Q: The target is a polymerase beta nucleotidyltransferase domain-containing protein from Bacteroides, possibly just one domain of it: MNRVLWQQYGLSEINGKRIMDVFSRFSEVQEAVLFGSRAKGNYRQGSDIDIAVKGTVSKDVLSALLVAFDETVLPYFVDIVVYDHIKNIALKEHIDRVGICIYSAL

The starting minibinder is: PSAESIRNAYKEILRLFADGKNDEKFYNAVENAVKEGLMSEEAAKEIISYYEQFKATSSEEIREELRVANKKVGIESVKAFLQ

Modelled complex:
């Protein structure tokens, strides 16, 4: 976790820190997993940041996370799903296969 | 229009903006958002101005600032709609 190489995913170190700082404010988040094009390495400069969160993340916590990311000085939109609520098997298998753990609560 | 449809229009425009590889597609997306009532003409003028500055600079720091500026227009537009 302390060794995320953000540039592999098209993100600067300072943007990586901004992402981790948001998650650190939410004790309900046990892990955050990057997936999608950035995790696969086929992202474009404008690609969203796709994150699956694990933990006790209710609908209200998810909404607060989205607001926090919108208010952060981060030049991308962040799309968040709650891993345990995913019904689409293909999405869950994708995350399991390519997902990169970018945040873990201590 | 809904807050979600407004937000989605700005997400698409930010993707096209940050890629910077297809001007026609970017301008069409902005024009369509205005036509559909998802974006005001004032917001469109701001975003187009930012895009032209984004394309004209070689500074990555300024490019990143312009990406943030574009995103903020979208966030403020969604907030204003909800008020």
């Amino acid at each position: 976790m302390n060794r995320v190489l953000w540039q592999q995913y098209g993100l600067s170190e300072i943007n990586g820190k901004r992402i981790m700082d948001v998650f650190s404010r939410f004790s309900e988040v046990q892990e955050a997993v990057l997936f999608g094009s950035r995790a696969k390495g086929n992202y474009r400069q404008g690609s969203d940041i796709d994150i699956a969160v694990k933990g006790t993340v209710s609908k209200d916590v998810l909404s607060a996370l989205l607001v926090a990311f919108d208010e952060t000085v981060l030049p991308y939109f962040v799309d968040i799903v709650v891993y345990d609520h995913i019904k689409n098997i293909a999405l869950k298998e994708h995350i399991d296969r390519v997902g990169i753990c970018i945040y873990s609560a201590l | 229009p809904s807050a979600e449809s407004i937000r989605n229009a700005y997400k698409e425009i930010l993707r096209l903006f940050a890629d910077g590889k297809n001007d026609e597609k970017f301008y069409n997306a902005v024009e369509n958002a205005v036509k559909e009532g998802l974006m005001s003409e004032e917001a469109a003028k701001e975003i187009i101005s930012y895009y032209e500055q984004f394309k004209a600079t070689s500074s990555e720091e300024i490019r990143e600032e312009l990406r943030v500026a574009n995103k903020k227009v979208g966030i403020e537009s969604v907030k204003a709609f909800l008020q």

A: All the structures and binding effects here come from computation, not measurement.

Q: In the binder's first helix, Arg15 forms a salt bridge with target Asp48, and Ala18 grazes target Gln45 and Gly46. Does swapping in R15D and A18L compromise binding?

A: Yes, severely, by prediction, so the start remains our reference, the best design so far. No reliable bound arrangement emerges. Charge repulsion at 15 or crowding at 18 could be responsible, but this step cannot separate them.

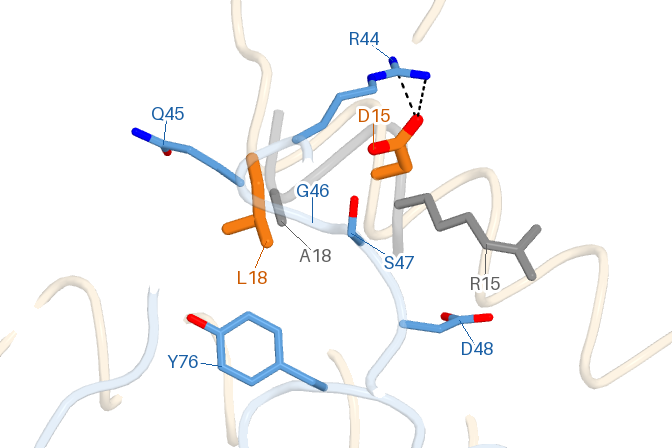
R15D and A18L near target Gln45, Gly46 and Asp48, with old side chains gray, new ones orange and target residues blue. Here and below, any dashes link polar atoms that lie close in one sampled model; the text follows the consensus of the predictions, so the two can differ.

Q: Imagine changing only that bridging Arg15, with R15E. How would affinity compare?

A: Predicted affinity is comparable, and the reference stays. Glu15 loses the bridge and only brushes target Gly46 and Ser47, so that charge pair seems dispensable.

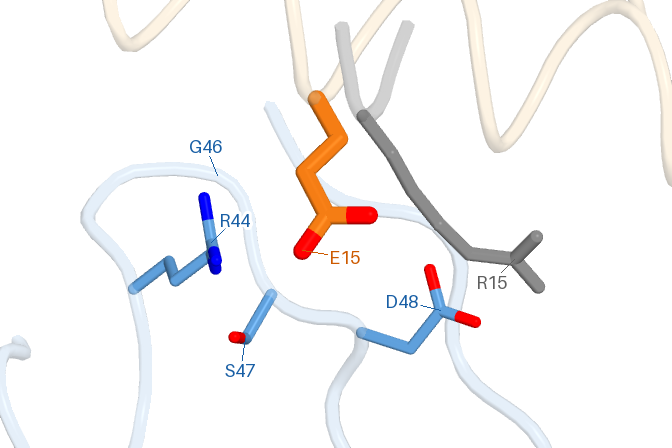
R15E beside target Gly46, Ser47 and Asp48.

Q: Binder Val34, in helix 2, and Phe81, in helix 4, have no lasting contact with the target. Could V34I with F81Y give a tighter hold?

A: Yes, the modelled hold is tighter, and both swaps enter the reference. Neither new residue engages the target, so contacts don't explain the gain, and neither can be credited alone.

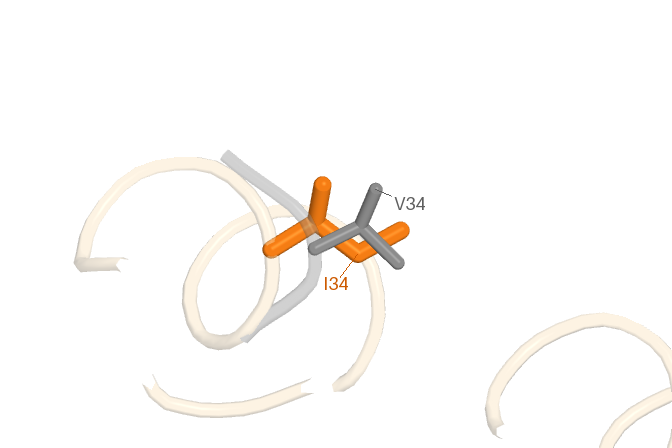
V34I, with no target residue near enough to draw.

Q: Binder Lys11, in helix 1, now bridges target Asp48 and Asp79 and rests against Phe77. What is the verdict on K11M: tighter, looser or the same?

A: Much looser, as computed, so Lys11 stays. Methionine keeps the Phe77 contact but cannot form the bridges. Binder Glu64 also loses a bridge to target Arg18, and binder Lys71 and Ile75 lose contact with target Tyr76 and Phe77, respectively. Positive charge between the aspartates probably matters.

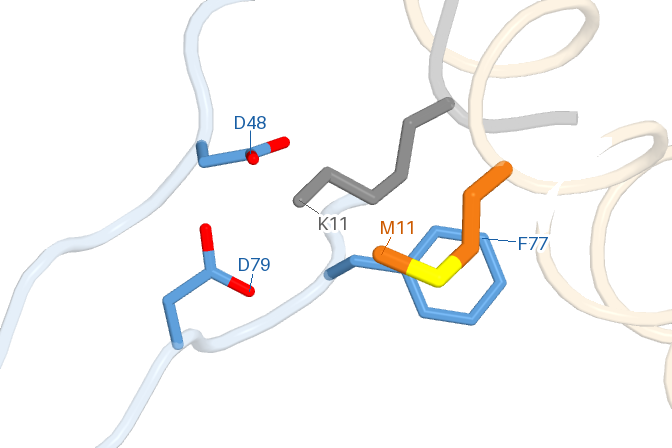
K11M among target Asp48, Phe77 and Asp79.

Q: Binder Lys71, in helix 4, hydrogen-bonds to the backbone of target Phe69, Thr72 and Leu74 and lies against Tyr76 and Phe77. Does K71E compromise binding?

A: Yes, predicted binding falls sharply, and the swap is dropped. The variant has no dependable placement on the target. Backbone carbonyl oxygens accept hydrogen bonds, and a negatively charged glutamate has none to donate, which likely explains it.

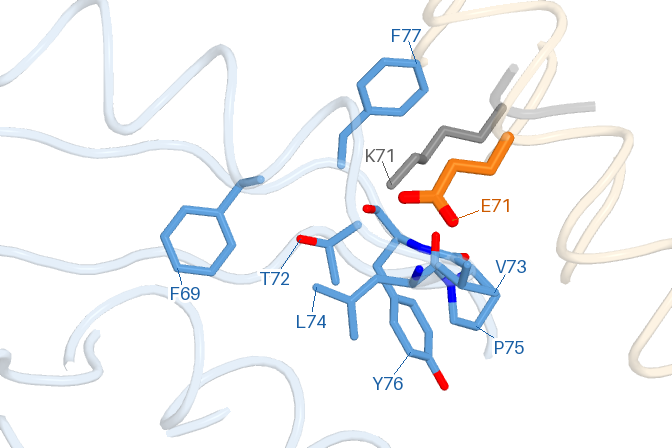
K71E, overlaid on the earlier design's pose, by target Phe69, Thr72 and Leu74.

Q: Binder Arg7, in helix 1, bridges target Asp70, touches Phe77 and hydrogen-bonds to the Val78 backbone. How would a version differing only by R7F compare?

A: Its expected affinity is far lower, so Arg7 stays. No trustworthy complex is predicted. A phenyl ring might suit Phe77, but it offers neither charge nor a hydrogen-bond donor, and this spot appears to need polar contacts.

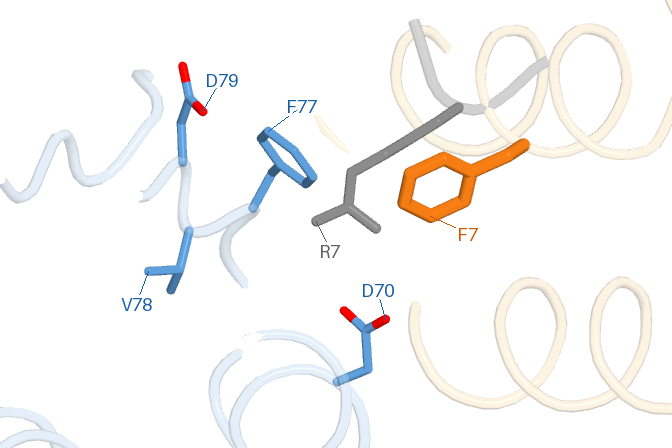
R7F near target Asp70, Phe77 and Val78.

Q: Back at binder Lys71, which bonds to the backbone of the target's Phe69 to Leu74 stretch, could K71R tighten the hold?

A: Yes, a tighter hold is predicted, and Arg71 joins the reference. It keeps lysine's contacts, adds a bond to the Tyr76 backbone and leans on Leu74, although binder Glu64 loses its bridge to target Arg18. Arginine's broad guanidinium group donates hydrogen bonds in several directions, which plausibly suits this loop.

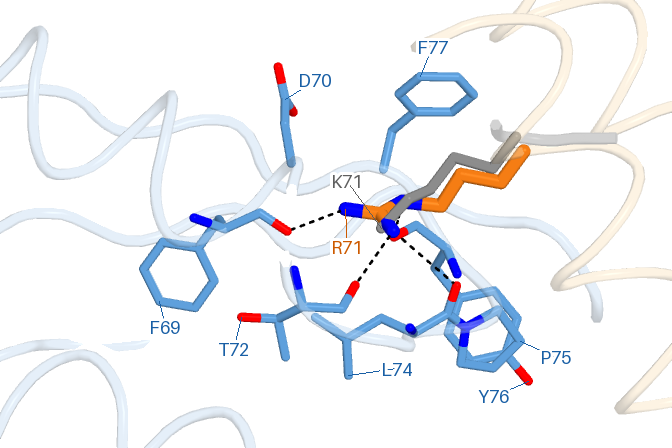
K71R with target Phe69, Thr72, Leu74 and Tyr76.

Q: Binder Lys45, in helix 3, makes no steady contact with the target. Is K45N tighter, looser or the same?

A: Far looser in the prediction, so it is discarded. Asn45 doesn't engage the target either, leaving contacts no help as an explanation. Asparagine is a poorer helix former and might unsettle the binder, but that is conjecture.

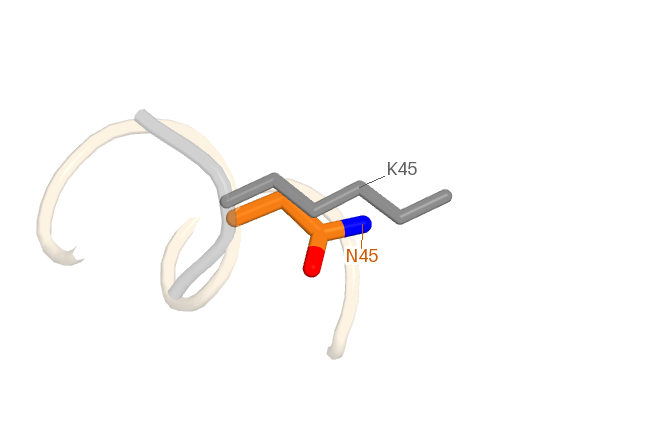
K45N, with no target residue within drawing range.

Q: Binder Lys11 bridges target Asp48 and Asp79, while Glu64, in helix 4, hydrogen-bonds to target Asn15 and touches Pro75. Do K11D and E64D together compromise binding?

A: Yes, greatly, in the model, and neither is kept. Asp11 touches Phe77 but forms no bridges, while Asp64 keeps its contacts and adds a bond to Tyr76. The binder shifts: its Arg15 and Arg67 reach target Phe77 and Tyr76, respectively, but its Arg7 leaves Asp70 and Phe77, and its Tyr10 leaves Phe77. Losing the charge at 11 fits the K11M result, though E64D may contribute.

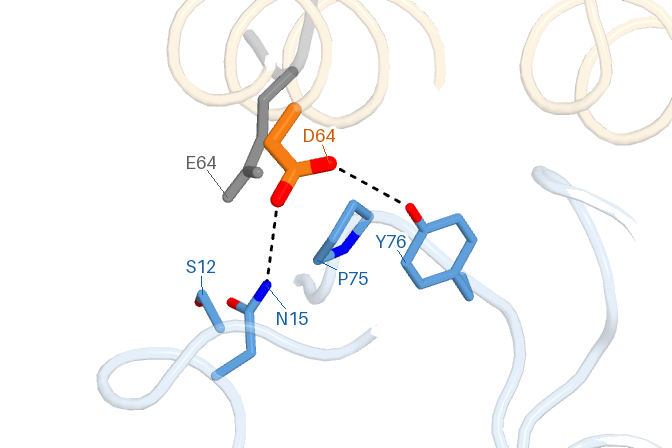
E64D near target Asn15, Pro75 and Tyr76.

Q: Binder Ala18 sits against target Gln45. Suppose A18L is the only difference from the reference. What happens to affinity?

A: Computed affinity is much lower, so Ala18 stays. No convincing docked structure appears, perhaps because leucine is too bulky beside this target loop. This swap alone could thus account for the loss when it accompanied R15D.

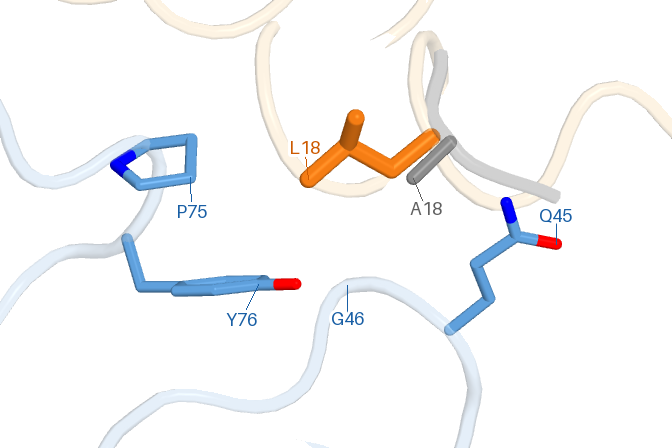
A18L beside target Gln45, Gly46 and Tyr76.

Q: Binder Val68, in helix 4, nestles against target Val73 and Pro75. Could V68W strengthen the hold?

A: No, the predicted hold is far looser, and valine remains. Trp68 touches Val73 and Leu74 but gives up Pro75, and a new bridge from binder Arg71 to target Asp70 doesn't compensate. The large ring probably fits this surface less snugly.

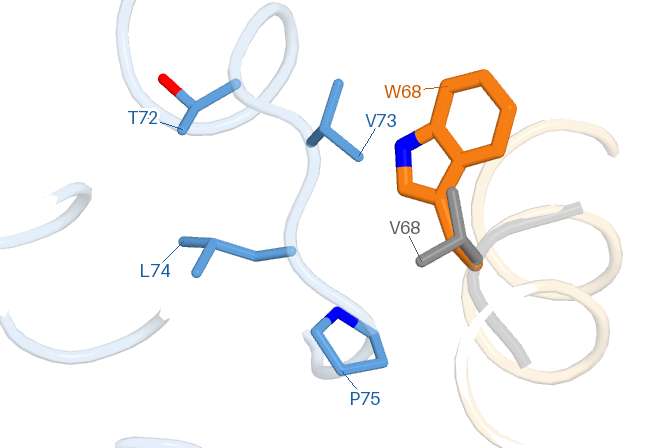
V68W against target Val73, Leu74 and Pro75.

Q: Binder Arg67, also in helix 4, lies against target Pro75. What is the verdict on R67M?

A: Much tighter, by prediction, and Met67 becomes part of the reference. It contacts both Pro75 and Tyr76. Arginine had no salt bridge here, so a flexible, nonpolar side chain likely covers these rings without the cost of partly burying a charge.

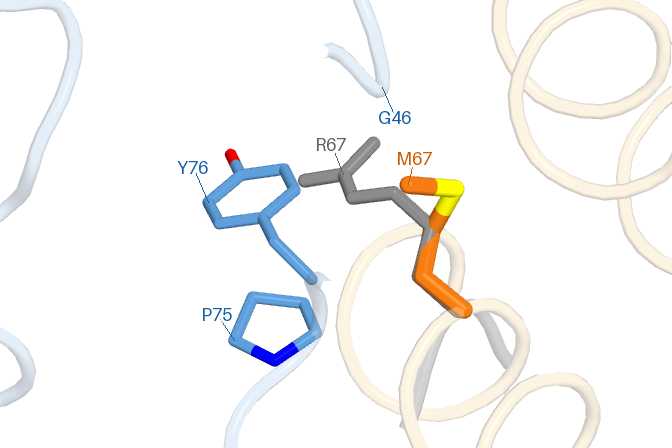
R67M next to target Pro75 and Tyr76.

Q: Binder Arg71 bonds to the backbone of target Phe69, Thr72, Leu74 and Tyr76, and presses against Leu74, Tyr76 and Phe77. Does R71Q compromise binding?

A: Yes, a large loss is predicted, so arginine stays. Gln71 retains only the Tyr76 backbone bond and the Phe77 contact. Shorter and neutral, it apparently cannot span the loop.

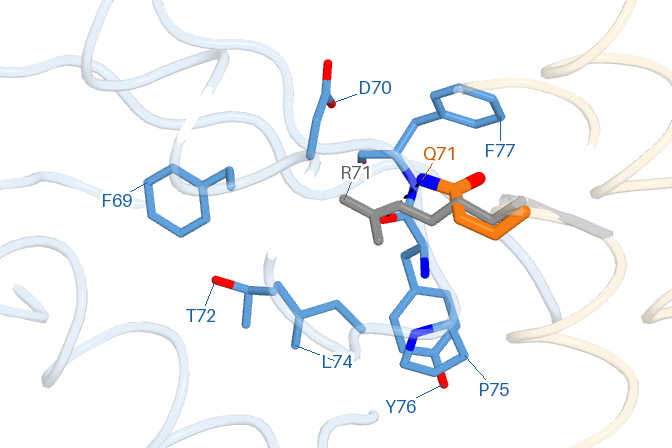
R71Q with target Phe69, Thr72, Leu74, Tyr76 and Phe77.

Q: Imagine instead that R71K is the sole change to that loop-binding arginine. How would affinity compare?

A: Modelled affinity is lower, and the reference holds. Lys71 bonds to the Thr72, Leu74 and Tyr76 backbone but misses Phe69 and no longer leans on Leu74. The loss is milder than with glutamine, suggesting that length and charge help, while arginine's shape adds more.

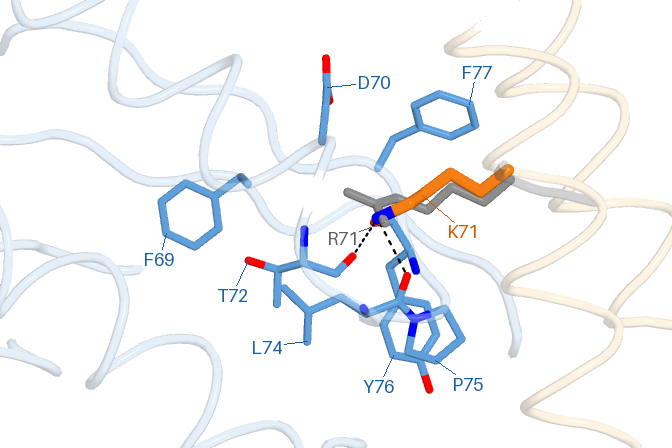
R71K by target Phe69, Thr72, Leu74 and Tyr76.

Q: Binder Ile75, in helix 4, touches target Asp70. Could I75E give a firmer hold?

A: No, the expected hold is looser, so it is set aside. Glu75 touches Asp70 and Phe77, placing like charges together. The binder loses its Arg7 bridge to Asp70, its Arg15 bridge to Asp48 and its Arg71 bond to Phe69. Target Arg44 gains a bridge to binder Glu12 but also meets positive Arg15. Repulsion from Asp70 may drive these changes.

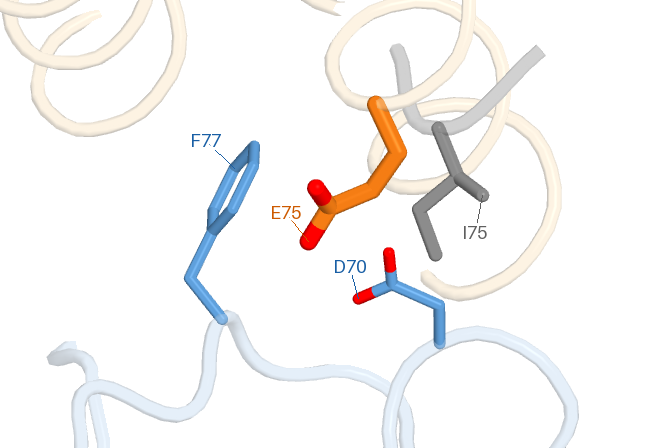
I75E near target Asp70 and Phe77.

Q: With binder Ala18 still against target Gln45, is A18Q tighter, looser or the same?

A: Looser, as predicted, and alanine is retained. Gln18 touches Arg44 instead of Gln45. Taken with leucine, this suggests the position prefers a small side chain.

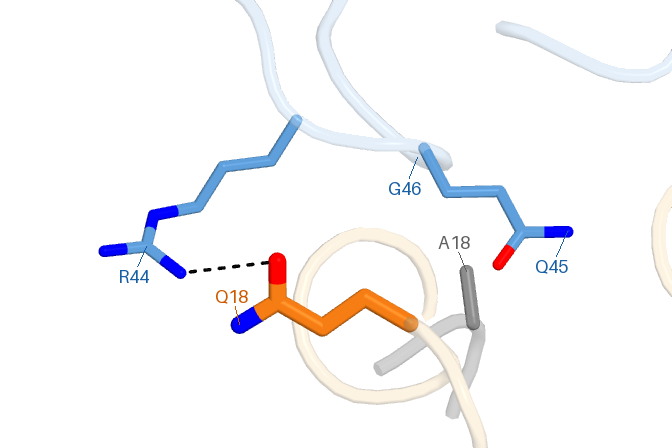
A18Q beside target Arg44, Gln45 and Gly46.

Q: Binder Lys11 bridges target Asp48 and Asp79 and touches Phe77, and Asp19, also in helix 1, bridges target Arg44. Do K11P and D19N compromise binding?

A: Yes, drastically, in the prediction, and both are dropped. The binder finds no credible position on the target. Each swap removes a bridging charge, and proline may also distort the helix, but their shares cannot be told apart.

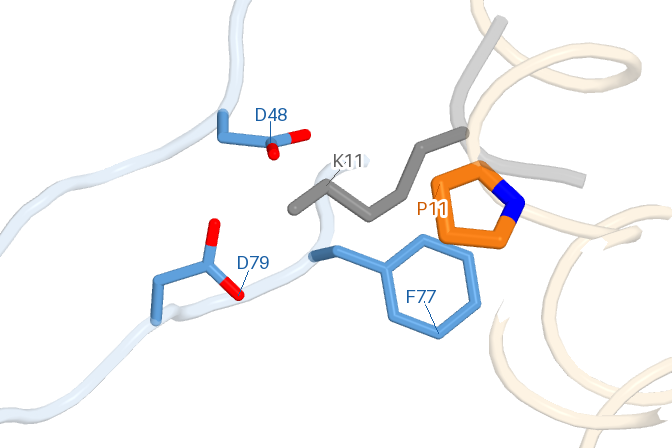
K11P among target Asp48, Phe77 and Asp79.

Q: Picture R71N alone, replacing the binder arginine that bonds along the target backbone from Phe69 to Tyr76. Where would affinity land?

A: Far below the reference's, as computed, so Arg71 remains. Asn71 bonds to the Val73 and Leu74 backbone and touches Pro75. Binder Leu14 moves from Phe77 to Pro75, Tyr10 leaves Phe77, Arg7 loses its Val78 bond, and Glu64 gains one to target Ser12. Asparagine seems too short to hold the same arrangement.

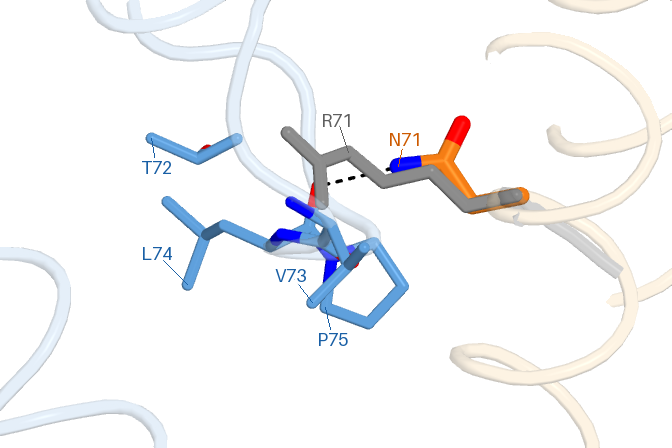
R71N near target Val73, Leu74 and Pro75, with the old binder overlaid on the new pose.

Q: In the binder's first helix, Tyr10 rests against target Phe77 and Ala18 against Gln45. Could Y10F with A18Q tighten the hold?

A: No, a looser hold is predicted, and neither is adopted. Phe10 still meets Phe77, while Gln18 touches Arg44 and Gln45 and bonds to the Gln45 backbone. A18Q alone was also unfavorable, so Y10F offers no evident rescue, though its own effect is untested.

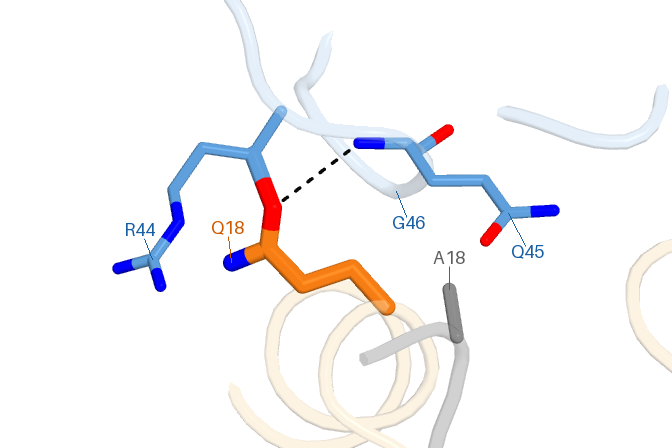
A18Q with target Arg44, Gln45 and Gly46.

Q: Which design comes out best overall?

A: The one carrying V34I, R67M, K71R and F81Y. It is predicted to bind far better than the start, with a confidently modelled interface: PSAESIRNAYKEILRLFADGKNDEKFYNAVENAIKEGLMSEEAAKEIISYYEQFKATSSEEIREELMVANRKVGIESVKAYLQ

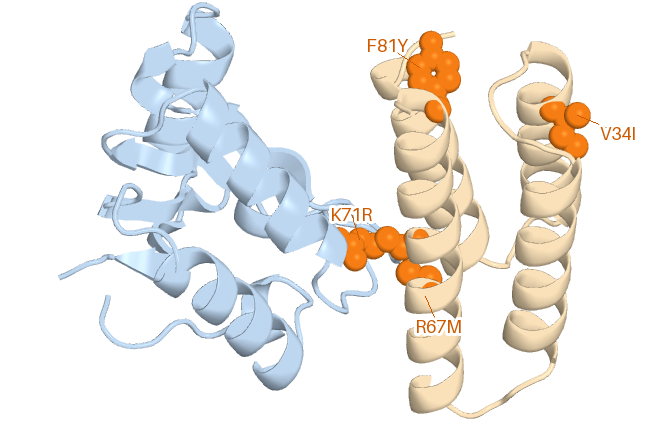
The whole final complex, with the target pale blue, the binder pale orange and side chains that differ from the start as orange spheres.

Q: What does this target want from a binder?

A: The predictions favor helices 1 and 4 gripping the target's Thr72 to Phe77 loop and the nearby aspartates. Binder position 71 does best with arginine, which bonds along the loop's backbone. Arg7 and Lys11 supply positive charge for target Asp70, Asp79 and Asp48, whereas Arg15 appears replaceable. Nonpolar Met67 and compact Val68 suit the surface around target Pro75, and binder Tyr10 and Leu14 cover Phe77. Binder Asp19 and Glu64 add polar contacts with target Arg44 and Asn15, though neither was changed alone.

The predictions argue against losing the charge at 7 or 11, shortening the side chain at 71, adding bulk at 18 or 68, and placing an acid at 75. Away from the interface, they favor keeping Lys45 and the Ile34 and Tyr81 pair, for reasons the contacts do not reveal.